The target is a MarR family winged helix-turn-helix transcriptional regulator from Corynebacterium.

Target sequence: MGQLTENDSRDDAQVPWLNATEQAFWRSVLAATRGVDRAIEMHLLEHSKISSADFSVLVVLSEAPQRSLRMRELCDKLTWDRSRLSHQIGRMEKRGLVEKQRSESDARGIDVAITQLGYDTIVEAAPDHVRIVRELVFDNLEGVNLDLVRSYVDRVHLAASEDCGECAGPPMPAPPAGTQ

Starting binder: SAEERRKALDEALDRMVKLIREATSDPLQAFMKAVVLLTSLSLAGGEITPEALEDIVEDYRALSPEEKAQARELLRRLRDIVEDYLRRAEEAQ

The predicted pose of the binder on its target:
Amino acid sequence: MGQLTENDSRDDAQVPWLNATEQAFWRSVLAATRGVDRAIEMHLLEHSKISSADFSVLVVLSEAPQRSLRMRELCDKLTWDRSRLSHQIGRMEKRGLVEKQRSESDARGIDVAITQLGYDTIVEAAPDHVRIVRELVFDNLEGVNLDLVRSYVDRVHLAASEDCGECAGPPMPAPPAGTQ
Amino acid sequence: SAEERRKALDEALDRMVKLIREATSDPLQAFMKAVVLLTSLSLAGGEITPEALEDIVEDYRALSPEEKAQARELLRRLRDIVEDYLRRAEEAQ
């Protein structure tokens, strides 16, 4: 597929166009992924007063040894670039959810630690997060072979991770640039 | 049905959060917060990491003997809540 013009050729063997079924499926994947991400974001903001980015940082820190990580480690676990993480941590620090500390074991290192407020925030948000995940993803599985769907999604995830190198992490927005 | 699964989930989550309030000391409450957080994230599809478990074990070790006895009872009740939820969720499919 080319997409997207009335003169597209169904028989153009030089371009691996998506057929109508494949195009509909691909558009549905994109729409569902974006819709789930937006619904989760809106739910978190309404019920917990945090963004999805806040949630992701708090989860990773809450699971870390001593509830603290080096900035580099946090970047790696979130699969975020340093600039994005630094900006996010700055905003969260102003809200009292995290704090930056100099590492005692490495004076040149910066640790990011979850505060008590941040920890209580994620403790309250996590049960509510279960509710929205179940509602959006799992309550719609009547009549669906979940093992088959999971097998397919896992293969797509693996292929994307090998191409990207390091895209393992919490579910996040749209696929990398260059997809249709 | 989806309605039955939603009801089972709501009841389980409410019961899990209530266990935090039953903790009779600040160290025990901190321990229960960590356990309920990890359980909630796991129920939402998150992976349980060895680091998160080690933090919980460290919190447990710091409890007094009386607090450890209470922690074991609260953990047993948490296990029952989760097992009941999972059984009801499977039956509601």

All structures and binding changes described here were computed, and none was measured in the lab.

## Variant 1: S40I and E51S

In the starting binder, Ser40 lay against the target's Ala126 and Pro127, and Glu51 against its Pro65. The double variant was predicted to bind better and became the current lead. Ile40 kept the same neighbours, probably suiting their nonpolar surface, while Ser51 added a hydrogen bond to the backbone of target Glu63. Either change could explain the gain.

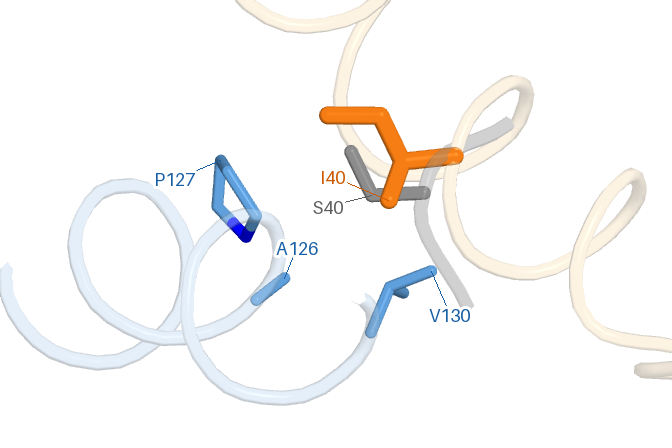
S40I beside target Ala126, Pro127 and Val130, with the old side chain gray, the new one orange and target residues blue. Dashes in these pictures mark polar contacts in a single prediction; only those that persist from model to model count as bonds in the text.

## Variant 2: D55N

Asp55, on binder helix 3, only grazed the target loop at Ala64, Gln66 and Arg67. The model indicated that D55N greatly strengthened the interface, and it was carried forward. Asn55 hydrogen-bonded to the backbone of Ala64 and Gln66 and rested against Arg67. Unlike aspartate, its amide can both donate and accept hydrogen bonds, which likely suited this exposed backbone.

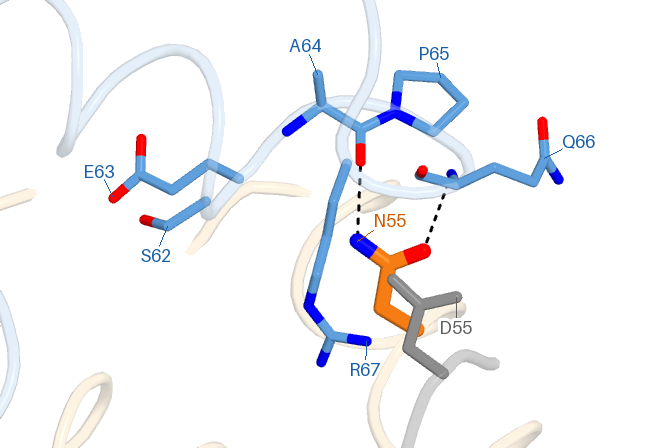
D55N with target residues Ser62 to Arg67.

## Variant 3: I40M and N55E

Binder Ile40 touched target Ala126, Pro127 and, in this comparison, Val130, while Asn55 held the target loop. The variant's predicted performance fell below the current lead's. Met40 missed Val130, and Glu55 kept only the bond to Gln66. Losing the amide may have mattered, though neither change was tested alone.

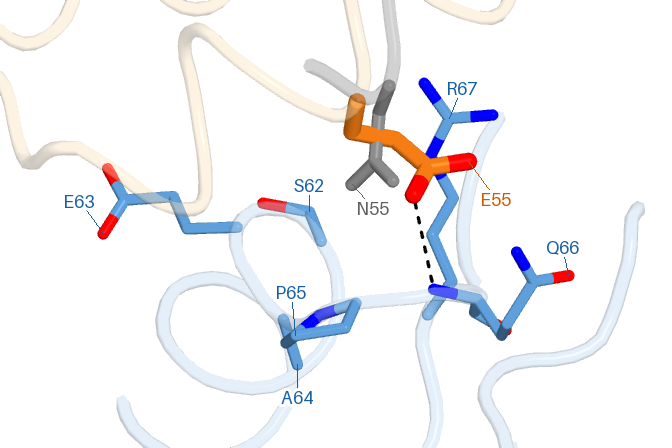
N55E with target residues Ser62 to Arg67.

## Variant 4: K33R

Lys33, on binder helix 2, formed a salt bridge with target Asp120. The K33R variant was expected to bind worse. Arg33 kept the bridge and reached target Tyr119 and Val123, but binder Arg6 lost its bridge to target Asp139. The bulkier side chain may have shifted the binder.

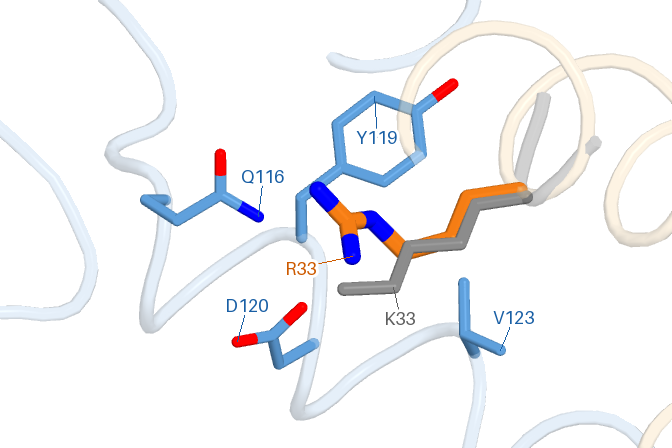
K33R with target Gln116, Tyr119, Asp120 and Val123.

## Variant 5: D14E and S51I

Binder Asp14 paired with target Arg131, and Ser51 bonded to the backbone of target Glu63. Together the changes greatly weakened the modelled interface. Glu14 found no stable partner. Ile51 touched target Ala64 and Pro65 but lacked the hydrogen bond, and binder Ala52 also lost hold of Glu63. Polar losses at either site could account for the drop.

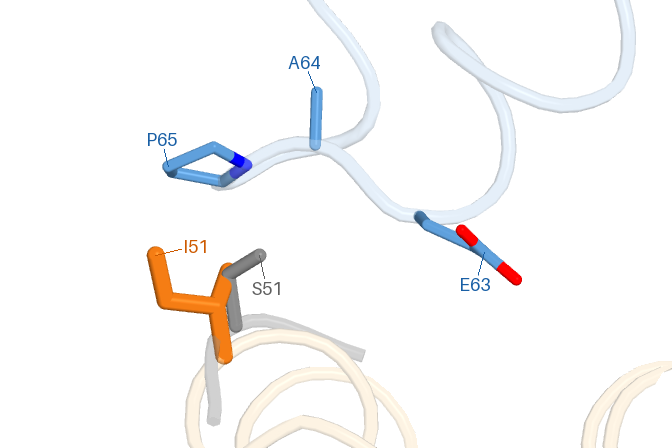
S51I with target Glu63, Ala64 and Pro65.

## Variant 6: D10S and K33E

Binder Asp10 and Lys33 formed salt bridges with target Arg131 and Asp120, respectively. In the prediction, this variant performed far worse than the current lead. It could not be placed reliably, so its contacts were unknown. Plausibly, serine gave up one charge pair while glutamate turned the other into repulsion.

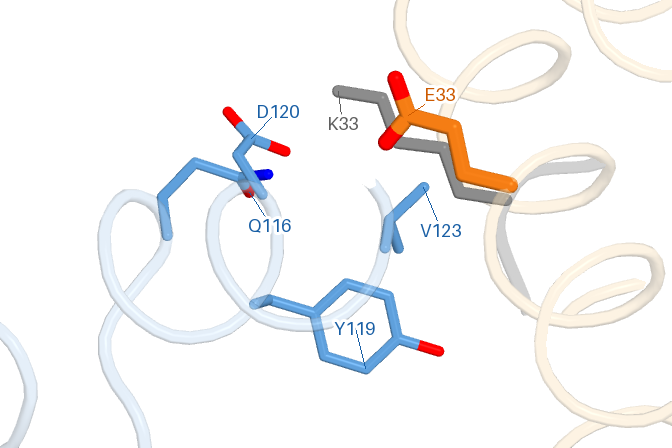
K33E laid onto the earlier design's pose, near target Tyr119, Asp120 and Val123.

## Variant 7: N55G

Binder Asn55 bonded to the backbone of target Ala64 and Gln66. The N55G variant was predicted to bind far worse. Gly55 made no lasting contact, and new contacts elsewhere did not compensate. This pointed to the value of the amide itself, although glycine may also have loosened the helix.

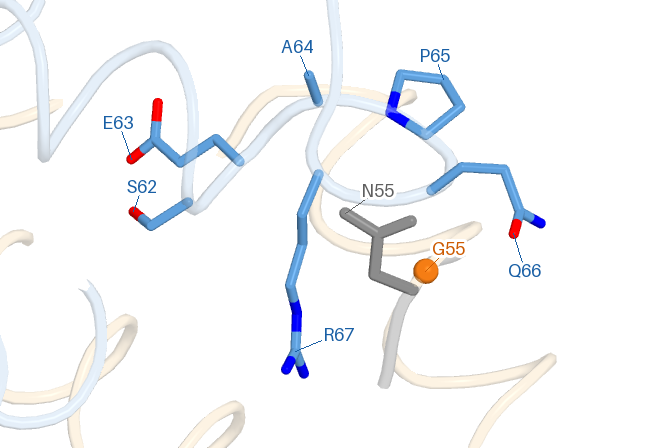
N55G with target residues Ser62 to Arg67.

## Variant 8: K33E and L41F

Binder Lys33 paired with target Asp120, and Leu41 sat against target Val59. The model suggested a much weaker interface. It gave no dependable arrangement to inspect. Repulsion from Asp120 was again plausible, but so was crowding by the phenylalanine ring.

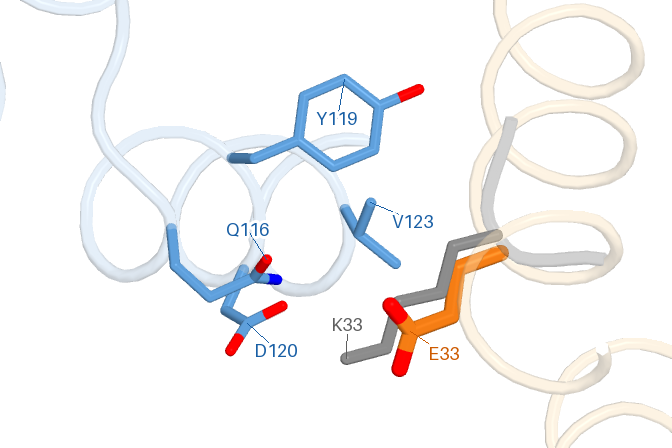
K33E overlaid on the earlier design's pose, with target Tyr119, Asp120 and Val123.

## Variant 9: L37G and A44N

Binder Leu37 nestled among target Tyr119, Ile122 and Val123, and Ala44 touched target Val130. The variant's computed performance was far below the current lead's. Gly37 lost those contacts, whereas Asn44 still met Val130. Uncovering the hydrophobic patch was a likely cost, and a polar amide beside valine may have added to it.

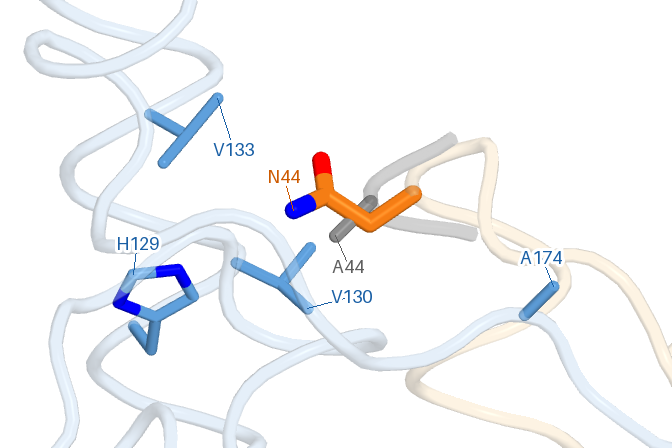
A44N with target His129, Val130, Val133 and Ala174.

## Variant 10: A34V and N55E

Binder Ala34 only brushed target Arg67 and Tyr119, while Asn55 bonded to the target loop. This variant was expected to bind far worse. No trustworthy placement emerged to explain why. The result fitted a preference for asparagine at 55, but valine's share remained unknown.

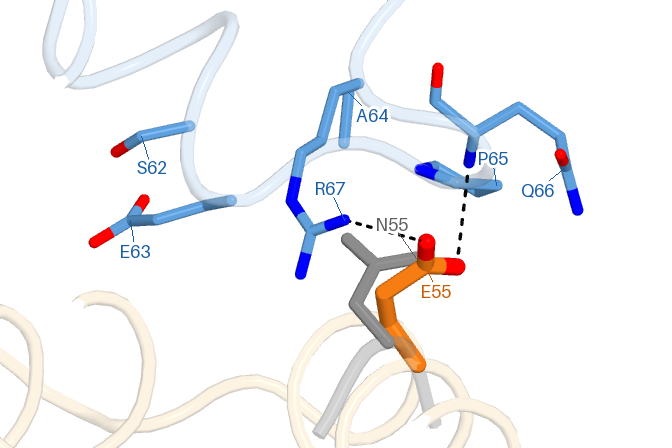
N55E beside target residues Ser62 to Arg67.

## Variant 11: A34V and A44Y

Binder Ala34 lay at the fringe of target Arg67 and Tyr119, and Ala44 against target Val130. According to the model, the pair greatly weakened the interface. The binder's position was again uncertain. One or both sites may have lacked room for a larger side chain.

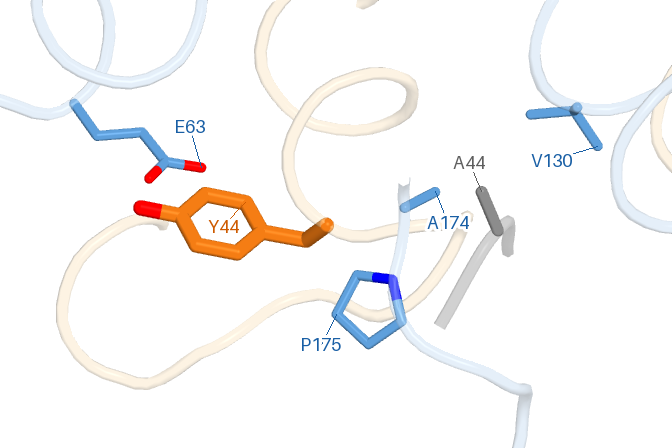
A44Y laid onto the earlier design's pose, with target Glu63, Val130, Ala174 and Pro175.

## Variant 12: A52R

Binder Ala52 touched target Glu63, and their backbones shared a hydrogen bond. A52R was predicted to perform worse than the current lead. Arg52 gained a salt bridge with Glu63 and hydrogen bonds to target Ser62 and the Val59 backbone. However, the original backbone bond vanished, as did binder Asn55's contact with target Arg67, suggesting that alanine let the loop sit more snugly.

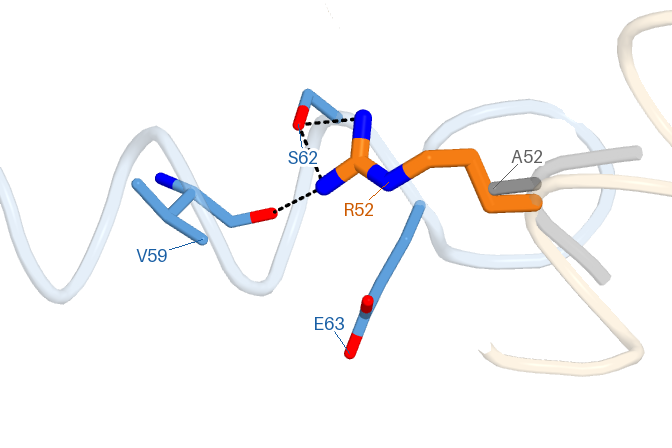
A52R with target Val59, Ser62 and Glu63.

## Variant 13: L9I and L41V

Binder Leu9 contacted target Val130, Arg131 and Arg134, and Leu41 contacted target Val59. Modelled binding was worse for this variant. Ile9 scarcely reached Val130, and Val41 left Val59, only skimming target Glu63. These side chains branch close to the backbone and probably lacked leucine's reach.

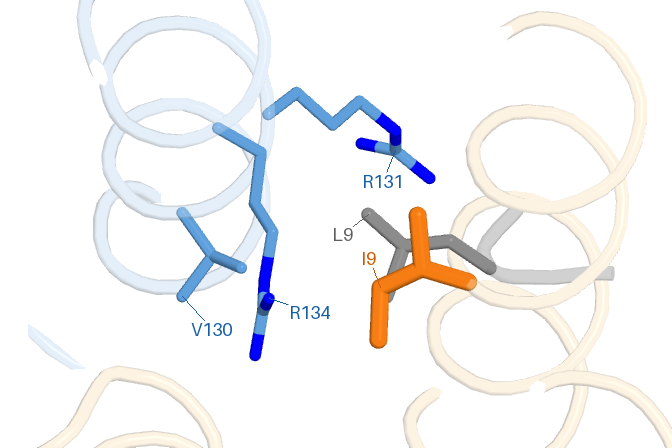
L9I with target Val130, Arg131 and Arg134.

## Variant 14: L41R and N55Y

Binder Leu41 met target Val59, and Asn55 bonded to target Ala64 and Gln66. The model indicated a weaker interface. Arg41 added a salt bridge to target Glu63, and Tyr55 bonded to the backbone of target Gln66 and Arg67. Binder Ser51 and Ala52, though, lost their bonds to Glu63, so the larger residues may have displaced the loop.

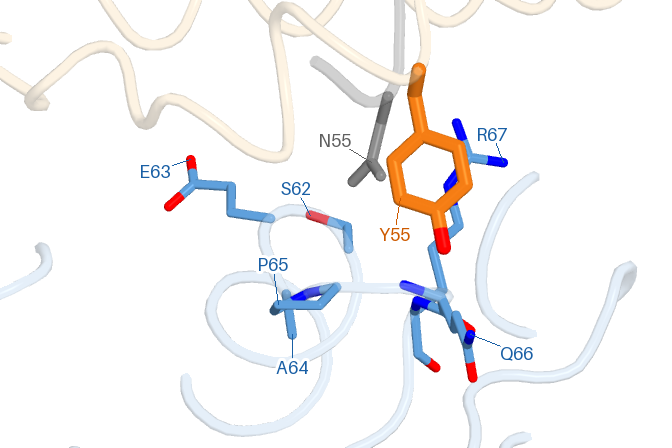
N55Y with target residues Ser62 to Arg67.

## Variant 15: D59E

Binder Asp59 formed a salt bridge with target Arg67. In the prediction, D59E performed on par with the current lead, and it was not kept. Glu59 preserved the bridge, the flexible arginine presumably accommodating the extra length.

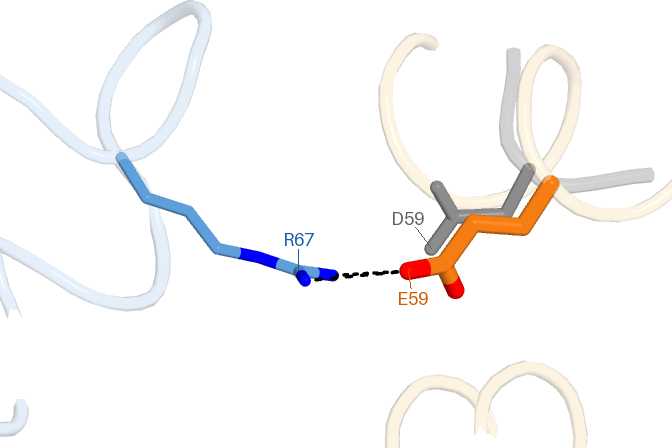
D59E with target Arg67.

## Variant 16: A2K and T49K

Binder Ala2 had no stable target contact, and Thr49, in a binder loop, only grazed target Glu63. The variant was predicted to bind better and became the current lead. Lys2 lay against target Asp139, and Lys49 formed a salt bridge with Glu63 while nearby backbone bonds survived. Long, positive side chains likely suited these acidic sites, though their contributions were not separated.

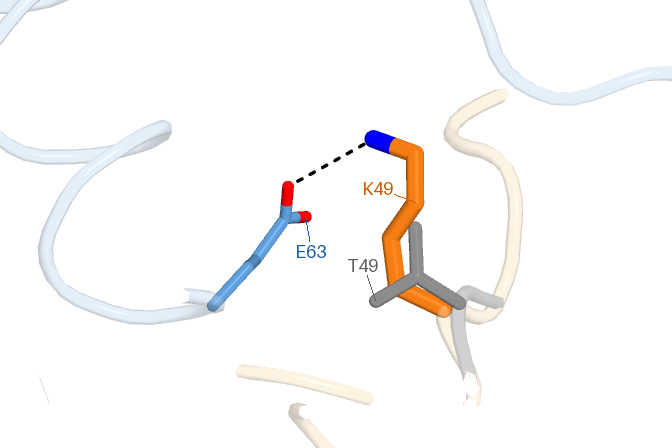
T49K with target Glu63.

## Variant 17: L9W and L37V

Binder Leu9 touched target Val130, Arg131 and Arg134, and Leu37 touched target Tyr119, Ile122 and Val123. The changes left the modelled interface much weaker. Trp9 retained only Val130, while Val37 kept leucine's partners. A poorly fitting ring, looser packing by valine, or both may have been responsible.

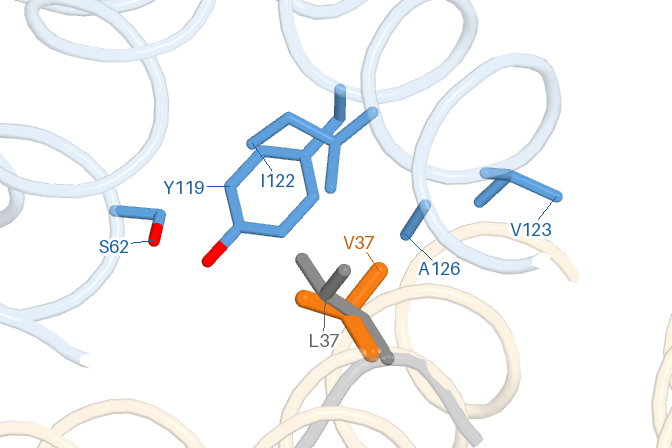
L37V with target Tyr119, Ile122 and Val123.

## Variant 18: D14N

Binder Asp14 formed a salt bridge with target Arg131. D14N was computed to perform about as well as the current lead, which stayed unchanged. Asn14 hydrogen-bonded to Arg131 instead, perhaps sufficing because binder Asp10 still supplied a negative charge.

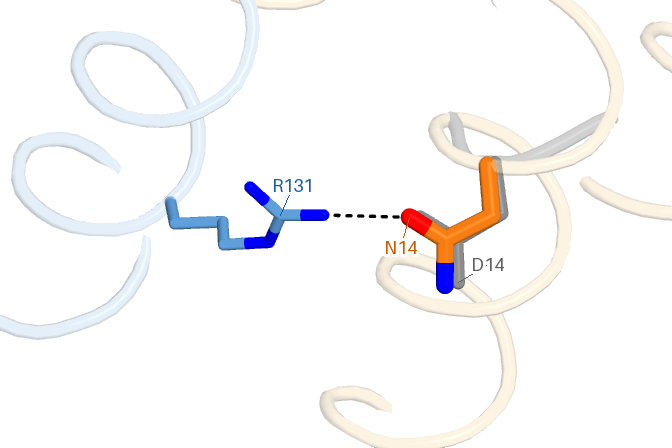
D14N with target Arg131.

## The final design and the target's preferences

The best design was variant 16, carrying A2K, S40I, T49K, E51S and D55N. It was predicted to bind far better than the start, with a confidently modelled interface.

Final binder: SKEERRKALDEALDRMVKLIREATSDPLQAFMKAVVLLTILSLAGGEIKPSALENIVEDYRALSPEEKAQARELLRRLRDIVEDYLRRAEEAQ

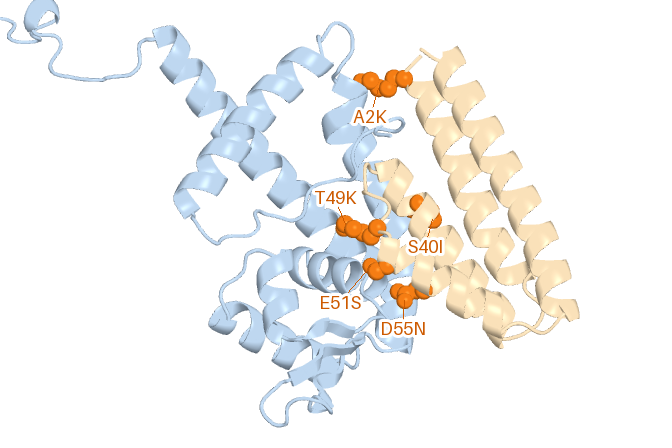
The final complex, with the target pale blue, the binder pale orange and side chains that differ from the start as orange spheres.

The predictions favored close hydrogen bonding to the target backbone from Glu63 to Gln66. Asparagine at binder position 55 was the only change to give a gain alone, and small residues, Ser51 and Ala52, completed this network. Bulky replacements there fared worse even when they added contacts.

On the target's nonpolar surface, including Val59, Val123, Pro127 and Val130, the favored binder had leucine at 9, 37 and 41, isoleucine at 40 and alanine at 44, alongside the untested Leu13. Variants that reshaped these residues or enlarged Ala34 lost ground, although all involved paired changes.

Around that core, the predictions favored complementary charges: binder Lys33 with target Asp120, Lys49 with target Glu63, Lys2 and Arg6 near target Asp139, Asp10 with target Arg131, and either acid at 59 with target Arg67. Binder position 14 tolerated a neutral amide. The predictions argued against replacing Lys33, and against gaining side-chain contacts at the expense of the backbone hydrogen bonds.